# Editing a minibinder against a Nisaea PAS domain

A lone phenylalanine is the only aromatic residue at the binding site on this target, a PAS domain-containing protein from Nisaea. Leucines, valines and prolines lie nearby, along with several charged side chains.

Target sequence: MKISSASLDGPDDPRKALTSDIHLRGFDYWRSIAGSASLPLREAFEPADVPDLLPHLILLEVTENPIDFRYRVIGGVVRQHLLGNYTGRWISSIPHQAAPSTIHSNLAKAVRNRSPLLSDTPYIGPQKDFLKSDELILPLMEADERVSRLLVLLDFVRRPLEERFSGR

Starting binder, 75 residues: MSKRELEIKLYDAEVLEAMVKDKVSPKTIPFLKEMKEVVKEARKDEDNSEEQKKLIKKILKLIEKVIKLAKKKLQ

The structures and the direction of each binding change were predicted by computation, and none was confirmed by measurement. Each mutant was compared with the current lead, initially the starting binder. Below, residues numbered up to 31 are the binder's, and those from 42 upward are the target's.

## 1. Glycine in place of Phe31

Phe31, in the binder's second helix, rested against the target's Ala48, Pro51 and Leu54. With glycine there, the mutant came out behind in the prediction. Gly31 only grazed Ala48, and contacts shifted elsewhere. Removing the ring probably uncovered a nonpolar patch, and glycine also tends to destabilize helices.

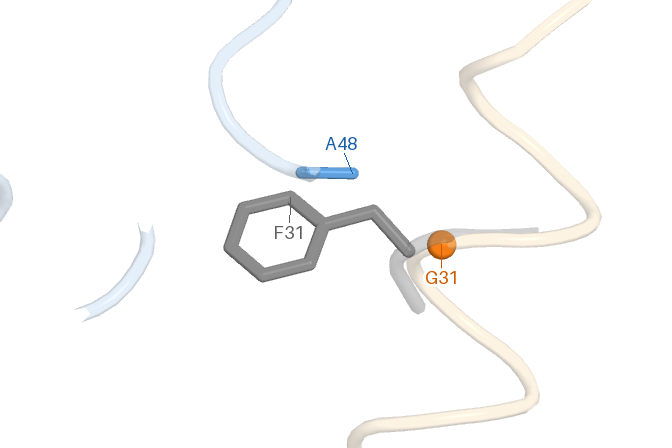
Glycine in place of Phe31 near Ala48, with the old binder laid onto the new pose; close-ups show the old side chain gray, the new one orange and target residues blue. Dashes in these pictures mark polar contacts in a single prediction; the text counts only contacts that most of the models share.

## 2. Histidine in place of Arg4

In the first helix, Arg4 lay against Gln80 and made a backbone hydrogen bond with it, close to the like charge of Arg158. Histidine decreased predicted affinity. It kept the bond but lost the packing, which may have mattered more than escaping the repulsion.

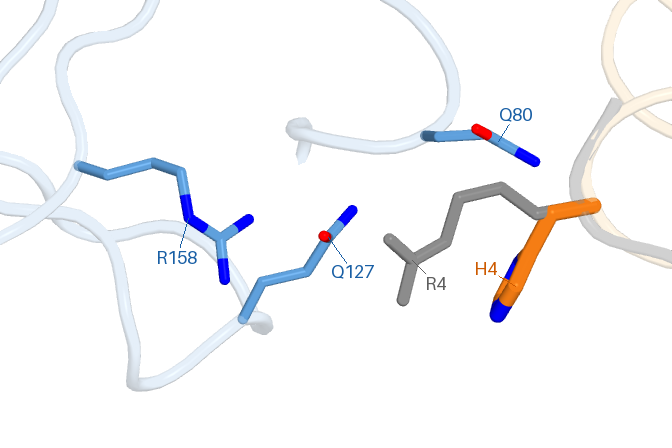
Histidine in place of Arg4, with Gln80, Gln127 and Arg158.

## 3. Methionine in place of Glu7

Glu7, one turn along, also hydrogen-bonded to Gln80. The methionine mutant fell behind in the prediction. Its side chain, a poor hydrogen-bond partner, scarcely reached Gln80, and Glu14 lost its salt bridge to Arg79. Either loss could have contributed.

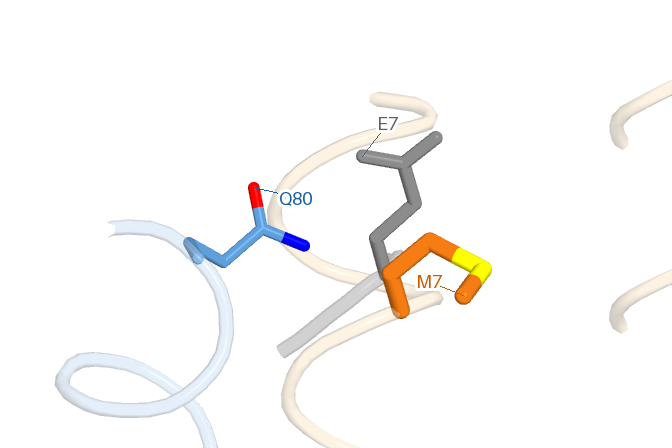
Methionine in place of Glu7, beside Gln80.

## 4. Tyrosine in place of Val15

Val15, in the first helix, touched the target's Val73. Predicted affinity decreased with tyrosine. The ring reached Pro47, Leu54 and Leu57 as well, but neighboring Leu16 lost contact with Leu54. The bulkier residue may have crowded the interface or buried its hydroxyl without a partner.

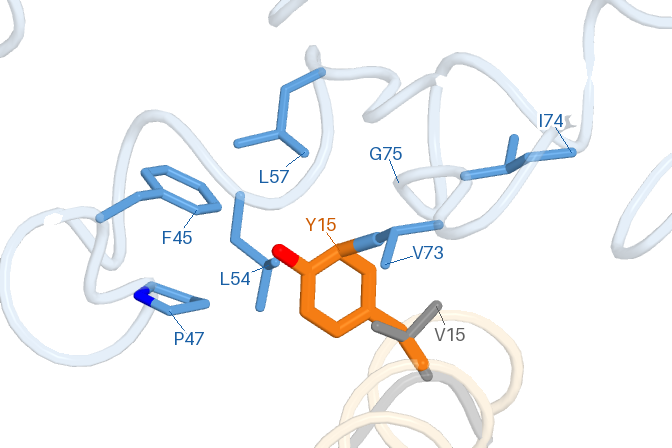
Tyrosine in place of Val15, among Phe45, Pro47, Leu54, Leu57, Val73, Ile74 and Gly75.

## 5. Tryptophan in place of Tyr11

Tyr11, also in the first helix, lay over Gly76, Arg79 and Gln80. Tryptophan came out behind in the prediction. It touched the same residues, but the binder shifted: Arg4, Glu7 and Ile8 lost interactions with Gln80, while Asp22 gained salt bridges to Arg72 and Arg149. The larger ring apparently fitted only at a cost elsewhere.

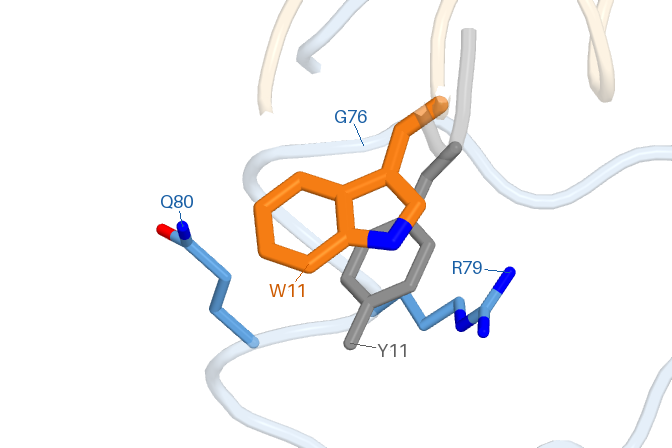
Tryptophan in place of Tyr11, against Gly76, Arg79 and Gln80.

## 6. Histidine in place of Ser25

From the loop between the first two helices, Ser25 hydrogen-bonded to Glu46. Histidine lowered the predicted affinity. It leaned on Glu46 without that bond, suggesting that a small hydroxyl suited this carboxylate better.

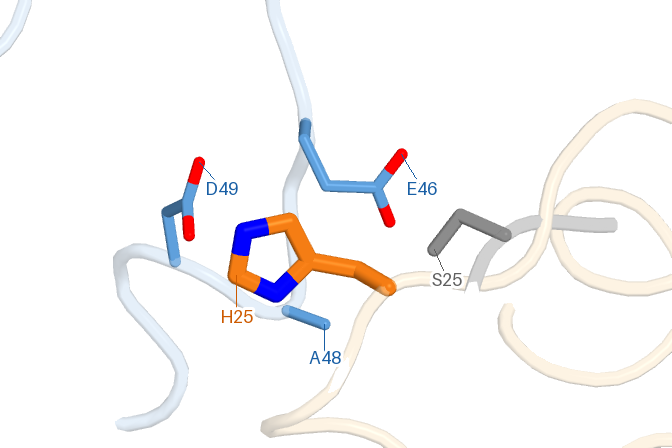
Histidine in place of Ser25, near Glu46, Ala48 and Asp49.

## 7. Tyrosine in place of Asp12

Asp12, in the first helix, touched Leu54 and Pro55 and hydrogen-bonded to the backbone of Gly76. This mutant came out far behind in the prediction. It could not be placed reliably on the target, so the cause was uncertain, though the ring may have been too large.

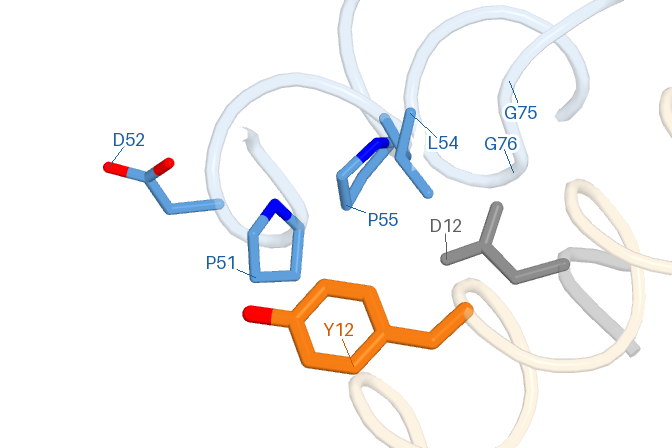
Tyrosine in place of Asp12, with Pro51, Asp52, Leu54, Pro55, Gly75 and Gly76.

## 8. Tryptophan in place of Met19

Met19, late in the first helix, met Pro47 and Val73. Predicted affinity was about unchanged with tryptophan, and the current lead stayed. The indole added contacts with Phe45 and Leu59, but the cost of accommodating its bulk may have offset them.

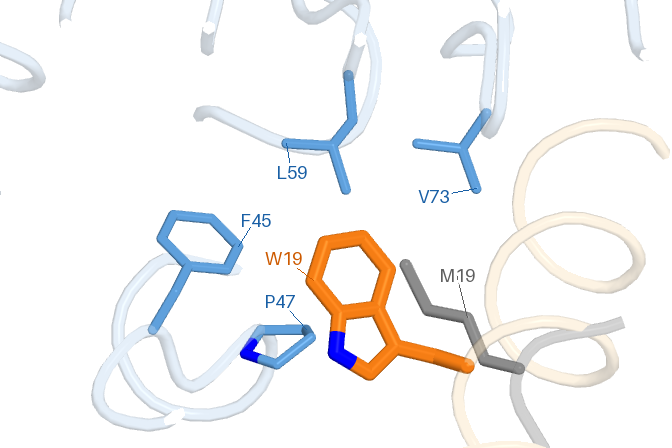
Tryptophan in place of Met19, among Phe45, Pro47, Leu59 and Val73.

## 9. Phenylalanine in place of Ser25

This edit again replaced the loop hydroxyl that bonded to Glu46. The prediction put the mutant behind. Phe25 spread over Phe45, Glu46 and Pro47, and other contacts rearranged. As with histidine, packing seemed a poor exchange for the hydrogen bond.

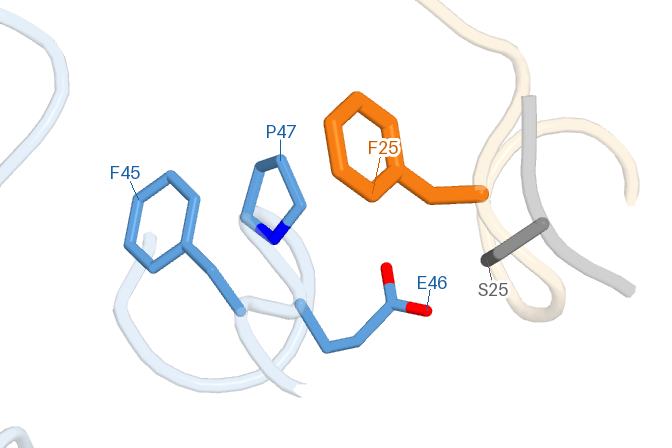
Phenylalanine in place of Ser25 near Phe45, Glu46 and Pro47, with the old binder laid onto the new pose.

## 10. Aspartate in place of Glu7

Here Gln80's hydrogen-bond partner kept its charge but was shortened by one carbon. Predicted affinity decreased. Asp7 hardly touched Gln80. Taken with methionine, this suggested that the bond required both a polar tip and sufficient reach.

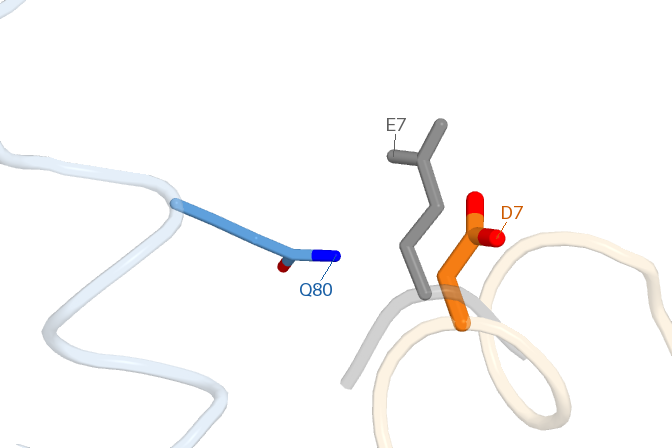
Aspartate in place of Glu7, beside Gln80.

## 11. Lysine in place of Arg4

Another long, positive side chain replaced the arginine lying against Gln80. The mutant came out roughly level in the prediction and was not adopted. Lys4 kept both the backbone bond and the packing that histidine had lost, so a long, flexible chain was probably what counted.

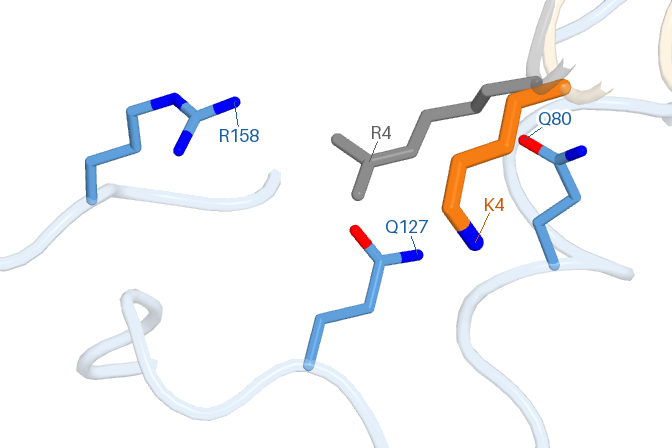
Lysine in place of Arg4, with Gln80, Gln127 and Arg158.

## 12. Aspartate in place of Glu14

Glu14 formed a salt bridge from the first helix to Arg79. Shortening it decreased predicted affinity. Asp14 held no lasting contact with the target, and Glu7's bond to Gln80 also disappeared. The carboxylate presumably no longer reached the arginine.

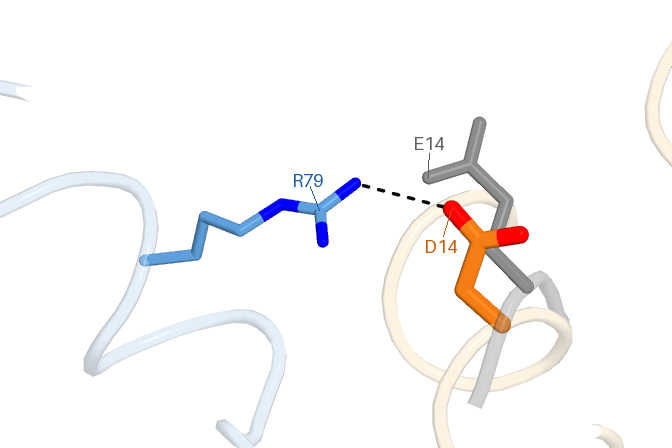
Aspartate in place of Glu14, near Arg79.

## 13. Tryptophan in place of Lys27

Lys27, in the second helix, lay against Asp49 and formed a salt bridge with it. Predicted affinity decreased sharply, and no dependable binding arrangement emerged. A plausible cause was the exchange of a complementary charge for a bulky, neutral ring beside an acidic stretch.

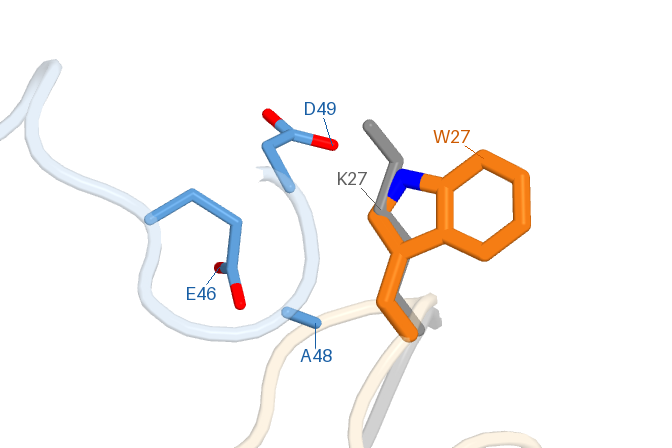
Tryptophan in place of Lys27 near Glu46, Ala48 and Asp49, with the mutant laid onto the earlier design's pose.

## 14. Alanine in place of Tyr11

This edit removed the ring covering Gly76, Arg79 and Gln80. Alanine finished behind in the prediction. It merely brushed Ile74, Gly75 and Gly76, and the Glu14 salt bridge was lost. With tryptophan also disfavored, tyrosine seemed well sized for this surface.

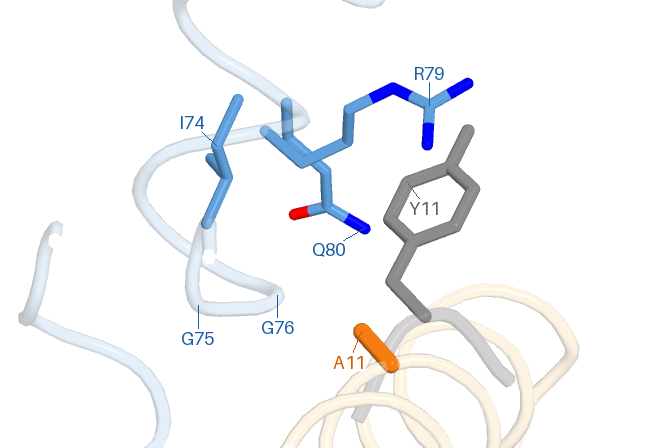
Alanine in place of Tyr11, with Ile74, Gly75, Gly76, Arg79 and Gln80.

## 15. Phenylalanine in place of Met19

A single aromatic ring replaced the methionine touching Pro47 and Val73. The mutant came out ahead in the prediction and became the current lead. Phe19 kept those contacts and added Phe45, Leu57 and Leu59. The binder shifted, bringing Ala18 onto Val73 and Asp22 into a salt bridge with Arg42, while Arg4 and Glu7 lost their bonds to Gln80. Phenylalanine probably fitted this hydrophobic pocket better than the larger tryptophan, which had not contacted Leu57.

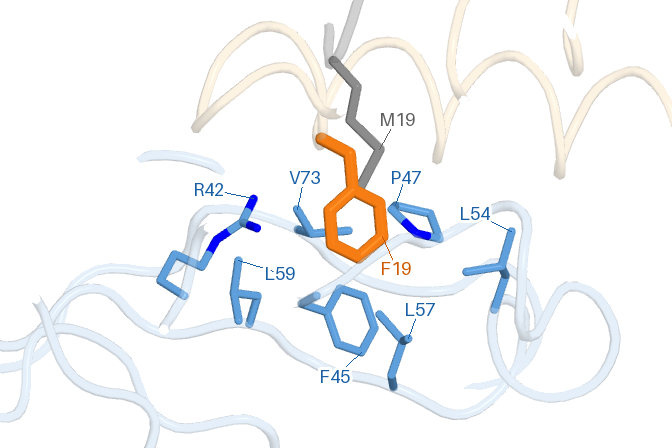
Phenylalanine in place of Met19, among Arg42, Phe45, Pro47, Leu54, Leu57, Leu59 and Val73.

## 16. Phenylalanine in place of Lys23

In the current lead, the loop residue Lys23 touched Arg42 and Glu43, made a backbone hydrogen bond with Arg42 and formed a salt bridge with Glu142. Predicted affinity decreased steeply with phenylalanine. The ring only skimmed Arg42 and Phe45, and Lys27 lost its backbone bond to Glu46. These charged surroundings evidently suited a flexible, positive side chain better.

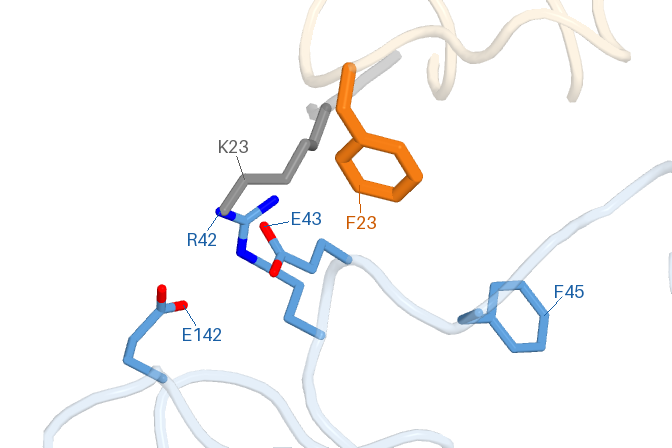
Phenylalanine in place of Lys23, with Arg42, Glu43, Phe45 and Glu142.

## 17. Isoleucine in place of Asp12

In the current lead, which carried Phe19, Asp12 no longer had a persistent target contact. Isoleucine increased predicted affinity and was kept. It settled against Pro51 and Pro55, while Tyr11 gained contact with Val77, Leu16 with Pro47 and Phe19 with Arg42. A compact hydrocarbon likely suited the prolines better than a carboxylate. The bulkier tyrosine had been tested before the binder shifted, so size may not fully explain their difference.

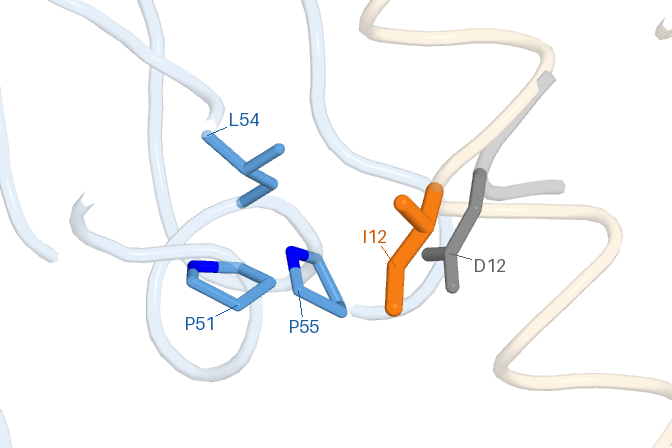
Isoleucine in place of Asp12, near Pro51, Leu54 and Pro55.

## What this target wants from a binder

The best design carried phenylalanine in place of Met19 and isoleucine in place of Asp12. It came out far ahead of the start in the prediction, with a confidently modelled interface.

Final sequence: MSKRELEIKLYIAEVLEAFVKDKVSPKTIPFLKEMKEVVKEARKDEDNSEEQKKLIKKILKLIEKVIKLAKKKLQ

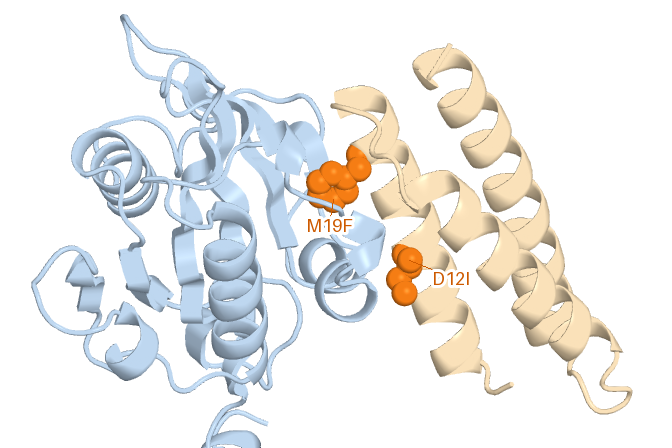
The final complex, with the target pale blue, the binder pale orange and the side chains that differ from the start as orange spheres.

The predictions favored a closely fitted hydrophobic center. Binder Phe19 occupied the pocket formed by the target's Phe45, Pro47, Leu57, Leu59 and Val73, and Ile12 covered Pro51 and Pro55. Tyr11 lay over Pro55, Gly76 and Val77, and Phe31 over Ala48 and Pro51. Val15, Leu16 and Ala18 completed the nonpolar surface.

At the rim, the predictions favored polar side chains: a small hydroxyl at 25 for Glu46, and lysines at 23 beside Glu43 and at 27 against Asp49. Asp22, never edited, paired with Arg42, Arg72 and Arg149. Long side chains at 4, 7 and 14 were preferred in the starting pose, but their contacts were absent from the final interface.

The edits to avoid, by these predictions, were rings at 23, 25 or 27, tyrosine at 12 or 15, tryptophan at 11, and removal of the rings at 11 or 31. Added bulk was favored only where its shape and chemistry appeared to match the surface.